Client: Which surface of the target, an acylphosphatase from unclassified Elusimicrobiota, does this nanobody cover?

Target: MMRLKLRISGSVQGVGYRFFMQGLARRQDLTGWVRNCSNGDVETEAQGQKERLEDFILQLEKGHPWAQVSKIMREPLPEKILEKGFEIRF

Starting nanobody: QVQLQESGGGLVQPGGSLRLSCAASGSISGFYFMGWYRQAPGKQREPVAISANGGSRGYAEPVKGRFTISRDNAQNKVYLQMNSLKPEDTAVYYCWLLDIGPLRESWGQGTQVTVSS

Predicted complex (target, then binder):
Amino acid sequence: MMRLKLRISGSVQGVGYRFFMQGLARRQDLTGWVRNCSNGDVETEAQGQKERLEDFILQLEKGHPWAQVSKIMREPLPEKILEKGFEIRF
Amino acid sequence: QVQLQESGGGLVQPGGSLRLSCAASGSISGFYFMGWYRQAPGKQREPVAISANGGSRGYAEPVKGRFTISRDNAQNKVYLQMNSLKPEDTAVYYCWLLDIGPLRESWGQGTQVTVSS
Repeated sequence: MMRLKLRISGSVQGVGYRFFMQGLARRQDLTGWVRNCSNGDVETEAQGQKERLEDFILQLEKGHPWAQVSKIMREPLPEKILEKGFEIRF
Repeated sequence: QVQLQESGGGLVQPGGSLRLSCAASGSISGFYFMGWYRQAPGKQREPVAISANGGSRGYAEPVKGRFTISRDNAQNKVYLQMNSLKPEDTAVYYCWLLDIGPLRESWGQGTQVTVSS
């Protein structure tokens, strides 16, 4: 079990990217949240099994047919106890 | 398996309008996109418009302001309203669905749109 903060840059807003991420997170049993940043980036914290997080990141980079991801920065974070669901924050 | 059926293509003069529809049937998860791609003769298939079942929409640059994607959730349909049509919009238009749960794409058979003076 691990938690990551991800900052996703590129042409990633206005194409349903947060919705896509929520679907991927639920598919992989990840908990956390996602939001749009004012600079056009998307920011997320995601928590789950390491292998599932790696697949999640791969799909964030390559799996959305309309997004153009230029960079994903990641930062390890402490786990949150008893977190449930994966929410879109506004 | 998801089945997609397009309709509404045809021949129209430049400046005219057409409305495409696509009906989806079959088993779909709670998270999916529907949308439209197009392919002109001798060119690669390209994206046109996308709609998430949660309401988000996106458009390719050549069609922004002229095309509108919309949904009828009760009938599992998506529509593409195409206004101010140009000869360069001539293509076969394909309905497309991405079911995010199984990461599965589905494609329609295509409907021809011809814009000709």

Consultant: It covers a helix face running from the target's Phe19 and Phe20 to Arg26 and Arg27, plus the loops at Gly14 to Gly16 and His64 to Trp66. Numbering is sequential along each chain, without an antibody scheme. Every structure and outcome here is computed, and none is measured. Each candidate is compared with the template, the best design so far.

Client: What about glutamate in place of Gly30 and phenylalanine in place of Pro102?

Consultant: The old residues graze the target's Phe19 and Arg27, respectively. Predicted affinity rises sharply, and this becomes the template. Glu30 skims the target's Arg26, and Phe102 its Arg27. Charge attraction may help, but such light contacts do not explain the gain.

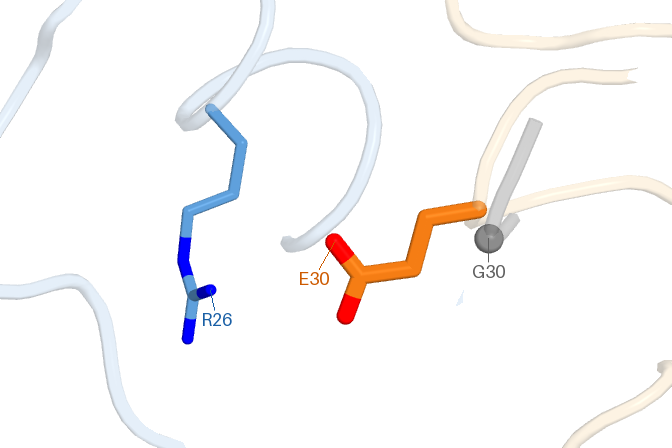
Glutamate in place of Gly30 near target Arg26, with old side chains gray, new ones orange and target residues blue. Only one of the repeated predictions is pictured each time, with dashes for its possible hydrogen bonds; only those that persist from model to model count as bonds in the text.

Client: And tyrosine in place of Phe31, with leucine in place of Gly101?

Consultant: Phe31, in CDR1, rests on the target's Phe19, Gln22, Gly23 and Arg26; Gly101, in CDR3, makes a backbone hydrogen bond to its Arg27. The modelled interface improves, and both mutations are kept. Those contacts persist, and Leu101 adds packing against both arginines. That may outweigh two lost contacts: binder Phe33 with target Phe19, and binder Tyr37's hydrogen bond to target Trp66.

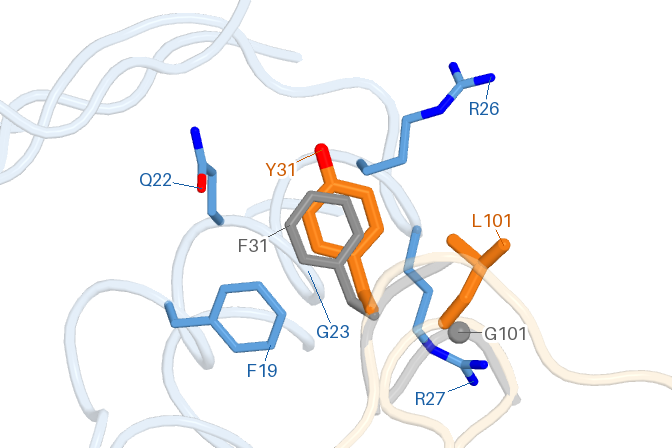
Tyrosine in place of Phe31 and leucine in place of Gly101, beside target Phe19, Arg26 and Arg27.

Client: Phenylalanine in place of Tyr31, with glutamate in place of Ile100?

Consultant: Tyr31 lies along the target helix, where Ile100 covers Phe19, Phe20, Gly23 and Leu24. The candidate comes out far behind in the prediction, with no reliable placement. Phenylalanine serves at 31 in earlier templates, so the likelier cause is a charge on that hydrophobic patch.

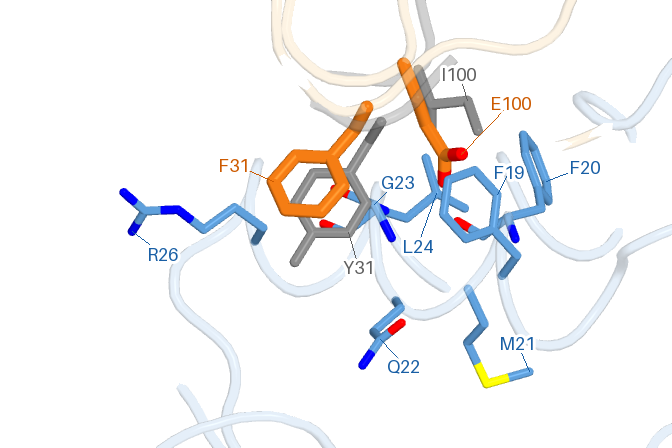
Glutamate in place of Ile100 and phenylalanine in place of Tyr31, overlaid on the template's pose near target Phe19, Phe20 and Leu24.

Client: Isoleucine in place of Phe33, with glutamate in place of Arg57?

Consultant: Phe33 meets the target's Gly16, Phe20 and His64, while Arg57 brushes its Gly14. Predicted affinity holds about level, so the template stays. Ile33 contacts target Phe19 and Phe20; binder Ser56 gains a hydrogen bond to the target's Gly16 backbone, and binder Leu98 reaches its Phe20. Position 33 apparently needs no ring.

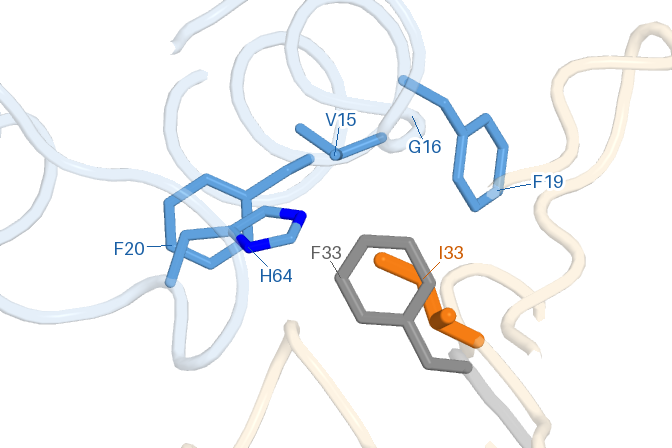
Isoleucine in place of Phe33, near target Phe19, Phe20 and His64.

Client: What happens with isoleucine in place of Tyr31 and glutamine in place of Gly58?

Consultant: Tyr31 spans the target helix from Phe19 to Arg26; Gly58 grazes the target's Gly14 and Trp66. The modelled interface deteriorates severely, leaving no dependable pose. Losing the flat ring or crowding position 58 could be responsible.

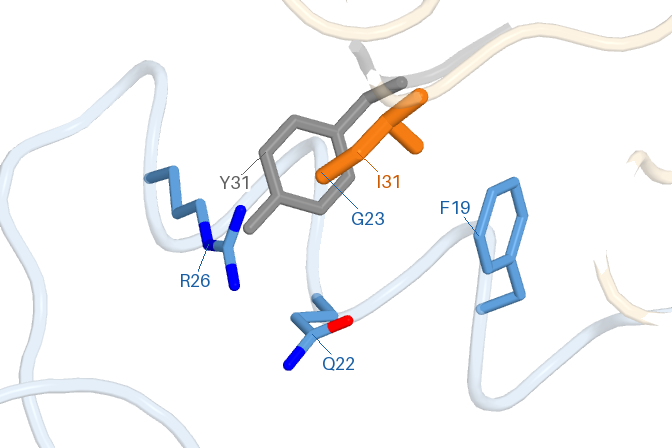
Isoleucine in place of Tyr31, beside target Phe19, Gln22 and Arg26.

Client: Aspartate in place of Phe33, with isoleucine in place of Leu103?

Consultant: Phe33 sits against the target's Phe20 and His64, and Leu103 against its Arg27 and Gln59. Predicted affinity falls steeply, and the placement is uncertain. Burying a carboxylate is plausibly costly, though Ile103 may contribute.

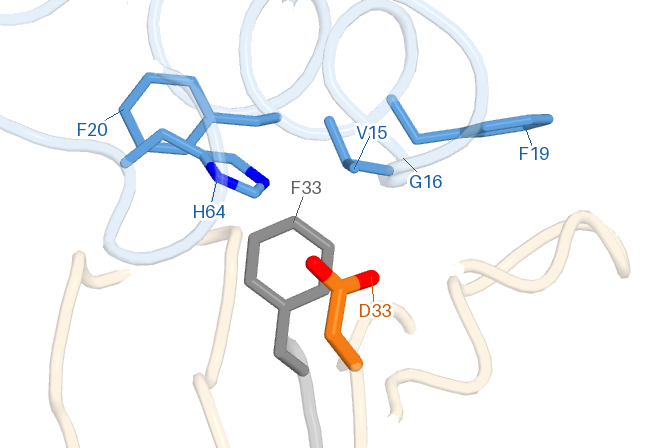
Aspartate in place of Phe33, near target Phe20 and His64.

Client: Threonine in place of Phe33, with leucine in place of Arg57?

Consultant: The ring touches the target's Gly16, Phe20 and His64; the arginine skims its Gly14. This candidate is predicted to bind much more weakly, without a trustworthy pose. Threonine may be too small and polar here.

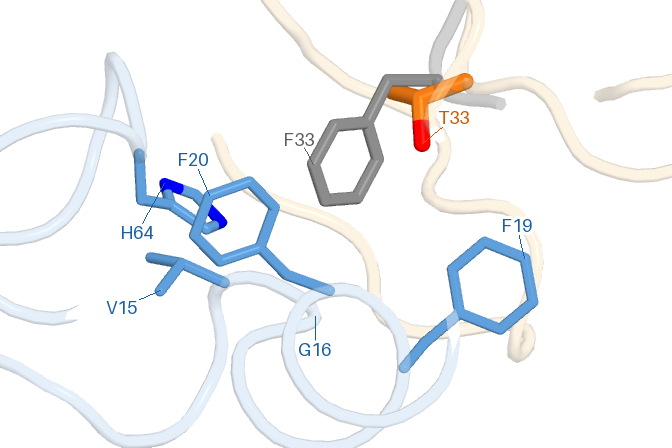
Threonine in place of Phe33, overlaid on the template's pose near target Gly16, Phe20 and His64.

Client: How about serine in place of Ile50 and glutamate in place of Leu98?

Consultant: Ile50, in CDR2, leans on the target's Trp66, and Leu98 lightly meets its Gly63 and Pro65. The pair is predicted to diminish binding greatly. No reliable contacts emerge, but both mutations probably remove hydrophobic cover from that loop.

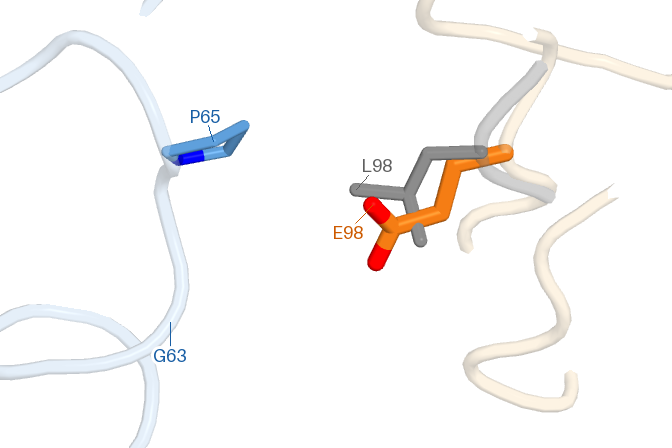
Glutamate in place of Leu98, overlaid on the template's pose near target Gly63 and Pro65.

Client: Tryptophan in place of Tyr32, with proline in place of Leu98?

Consultant: Tyr32 only brushes the target's Phe19, and Leu98 its Gly63 and Pro65. The candidate comes out far behind in the prediction, its pose unresolved. Proline may distort CDR3, or tryptophan may crowd CDR1.

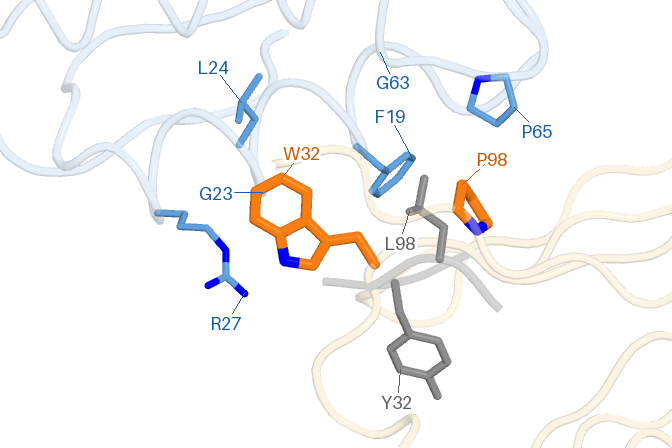
Tryptophan in place of Tyr32 and proline in place of Leu98, with target Phe19, Gly63 and Pro65.

Client: Arginine in place of Tyr31, with proline in place of Phe33?

Consultant: Between them, these rings cover the target's Phe19, Phe20, Arg26 and His64. Predicted affinity falls heavily, and no convincing complex forms. Arginine might repel target Arg26, while proline could disturb the binder's backbone.

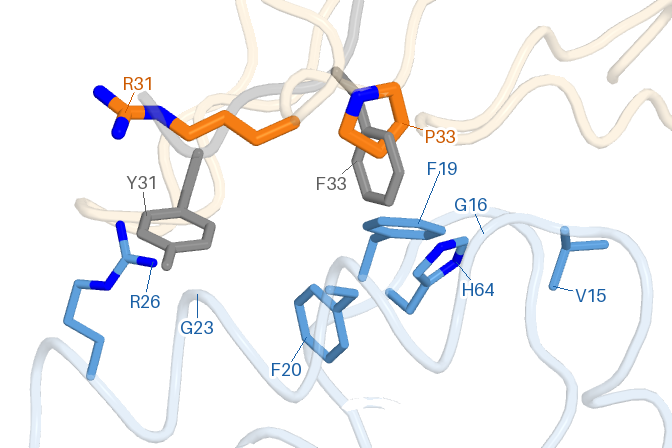
Arginine in place of Tyr31 and proline in place of Phe33, near target Phe19, Phe20 and Arg26.

Client: And threonine in place of Phe33, with leucine in place of Gly58?

Consultant: Phe33 rests on the target's Phe20 and His64; Gly58 just reaches its Gly14 and Trp66. The modelled interface deteriorates badly, with no secure placement. Threonine is now the shared suspect in two losses, although bulk at 58 may also hurt.

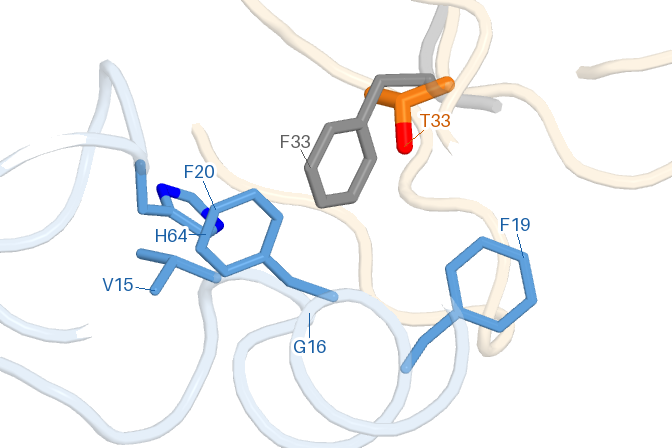
Threonine in place of Phe33, superimposed on the template's pose beside target Phe19, Phe20 and His64.

Client: Valine in place of Tyr59, with tyrosine in place of Phe102?

Consultant: Tyr59, in CDR2, skims the target's Trp66, and Phe102, in CDR3, its Arg27. Predicted affinity is essentially unchanged, so neither mutation is kept. Both new residues make the same light contacts, and binder Phe33 regains target Phe19. These peripheral positions seem tolerant.

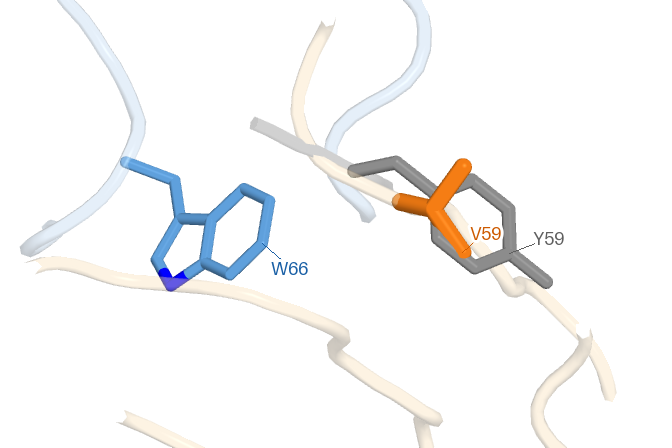
Valine in place of Tyr59, near target Trp66.

Client: Serine in place of Tyr31, with lysine in place of Arg57?

Consultant: Tyr31 covers the target's Phe19, Gln22, Gly23 and Arg26; Arg57 grazes its Gly14. The candidate is predicted to bind far more weakly. Ser31 hydrogen-bonds to target Arg26 but loses the packing, while Lys57 keeps the same faint contact. That bond seems a poor substitute for a ring's broad surface.

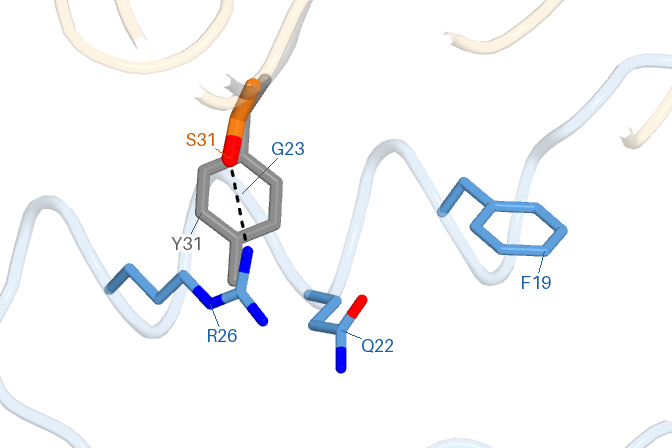
Serine in place of Tyr31, beside target Phe19, Gln22, Gly23 and Arg26.

Client: Lysine in place of Phe33, with alanine in place of Gly54?

Consultant: Phe33 lies against the target's Gly16, Phe20 and His64; Gly54, in CDR2, brushes its Phe19. Predicted affinity falls sharply, with no credible pose. A charge beside target Phe20 is the probable cause, though alanine cannot be excluded.

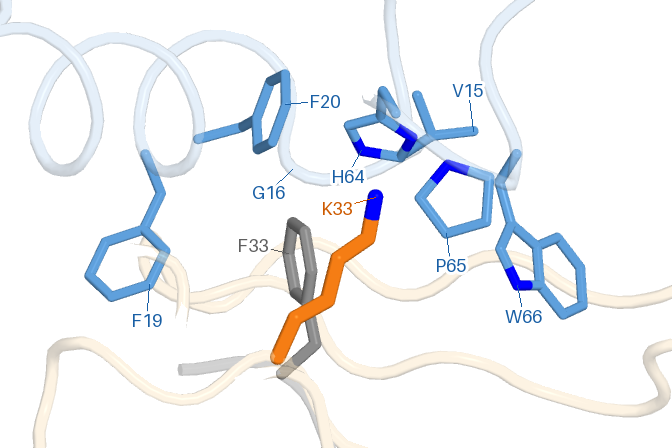
Lysine in place of Phe33, overlaid on the template's pose near target Phe19, Phe20 and His64.

Client: Leucine in place of Phe33, with glutamate in place of Ser56?

Consultant: Phe33 meets the target's Gly16, Phe20 and His64; Ser56, in CDR2, just reaches its Gly16. This candidate is predicted to bind more tightly and becomes the template. Leu33 contacts target Phe19 and His64. Glu56 nestles against the target's loop, hydrogen-bonding to the backbone of Gly14, Val15 and Gly16, and forms a salt bridge with target Arg18. Binder Tyr37 regains its bond to target Trp66, and binder Leu98 reaches target Phe20. Backbone amides beside an arginine likely suit a carboxylate, though neither mutation is tested alone.

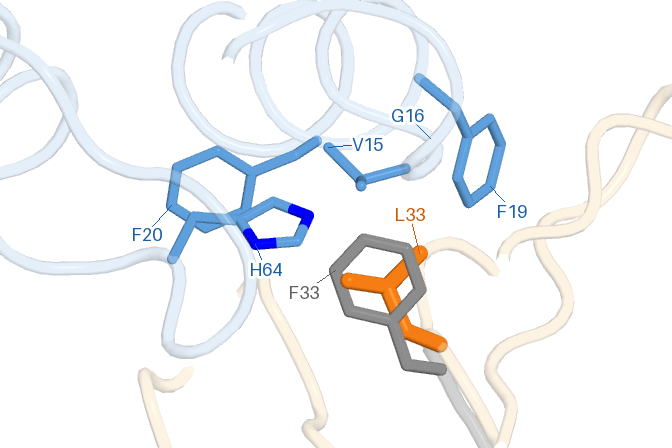
Leucine in place of Phe33, near target Phe19, Phe20 and His64.

Client: Aspartate in place of Asn53, with methionine in place of Arg57?

Consultant: Asn53, in CDR2, rests on the target's Phe19, and Arg57 skims its Gly14. The candidate comes out about even in the prediction, so the template stays. The new residues keep those contacts, which suggests some tolerance for altered charge here.

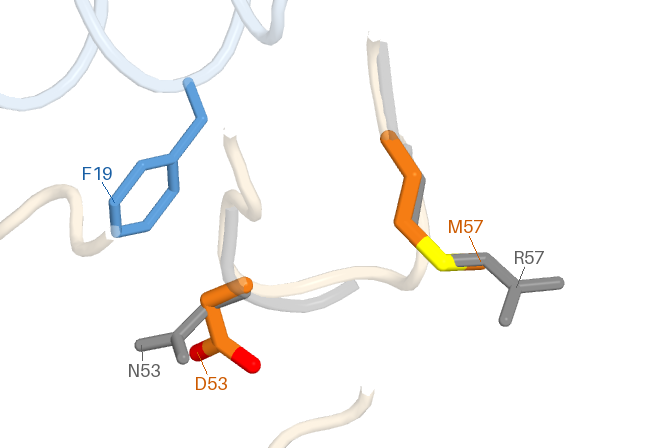
Aspartate in place of Asn53 and methionine in place of Arg57, with target Phe19.

Client: Which design is best overall?

Consultant: The one carrying Glu30, Tyr31, Leu33, Glu56, Leu101 and Phe102. It is predicted to bind far more tightly than the start, with a confidently modelled interface.

Final nanobody: QVQLQESGGGLVQPGGSLRLSCAASGSISEYYLMGWYRQAPGKQREPVAISANGGERGYAEPVKGRFTISRDNAQNKVYLQMNSLKPEDTAVYYCWLLDILFLRESWGQGTQVTVSS

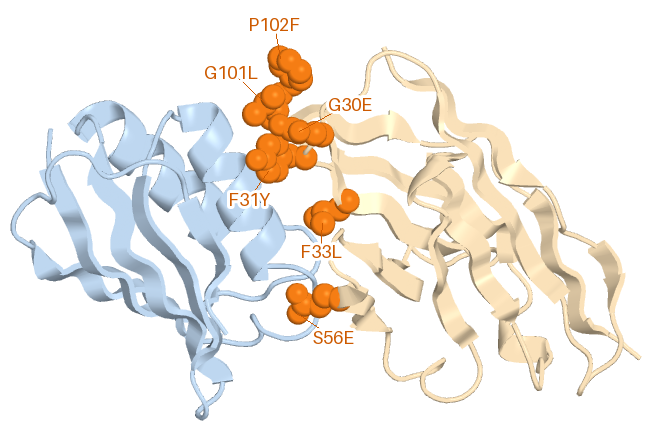
The whole final complex, with the target pale blue, the binder pale orange and side chains that differ from the start as orange spheres.

Client: What does this target want from a binder?

Consultant: The predictions favor hydrophobic cover over the target helix: an aromatic ring at binder position 31, leucine, isoleucine or phenylalanine at 33, isoleucine at 100, and leucines at 101 and 103 against target Arg27. They also favor keeping binder Ile50, Trp96 and Leu98 around target Pro65 and Trp66, and glutamate at 56 facing the target's Gly14 to Gly16 loop and Arg18. Binder positions 53, 57 and 59 appear more forgiving. Since mutations come in pairs, blame is inferred, but the predictions argue against losing the ring at 31, polar or charged residues at 33, 50, 98 or 100, proline at 33 or 98, and possibly bulk at 58.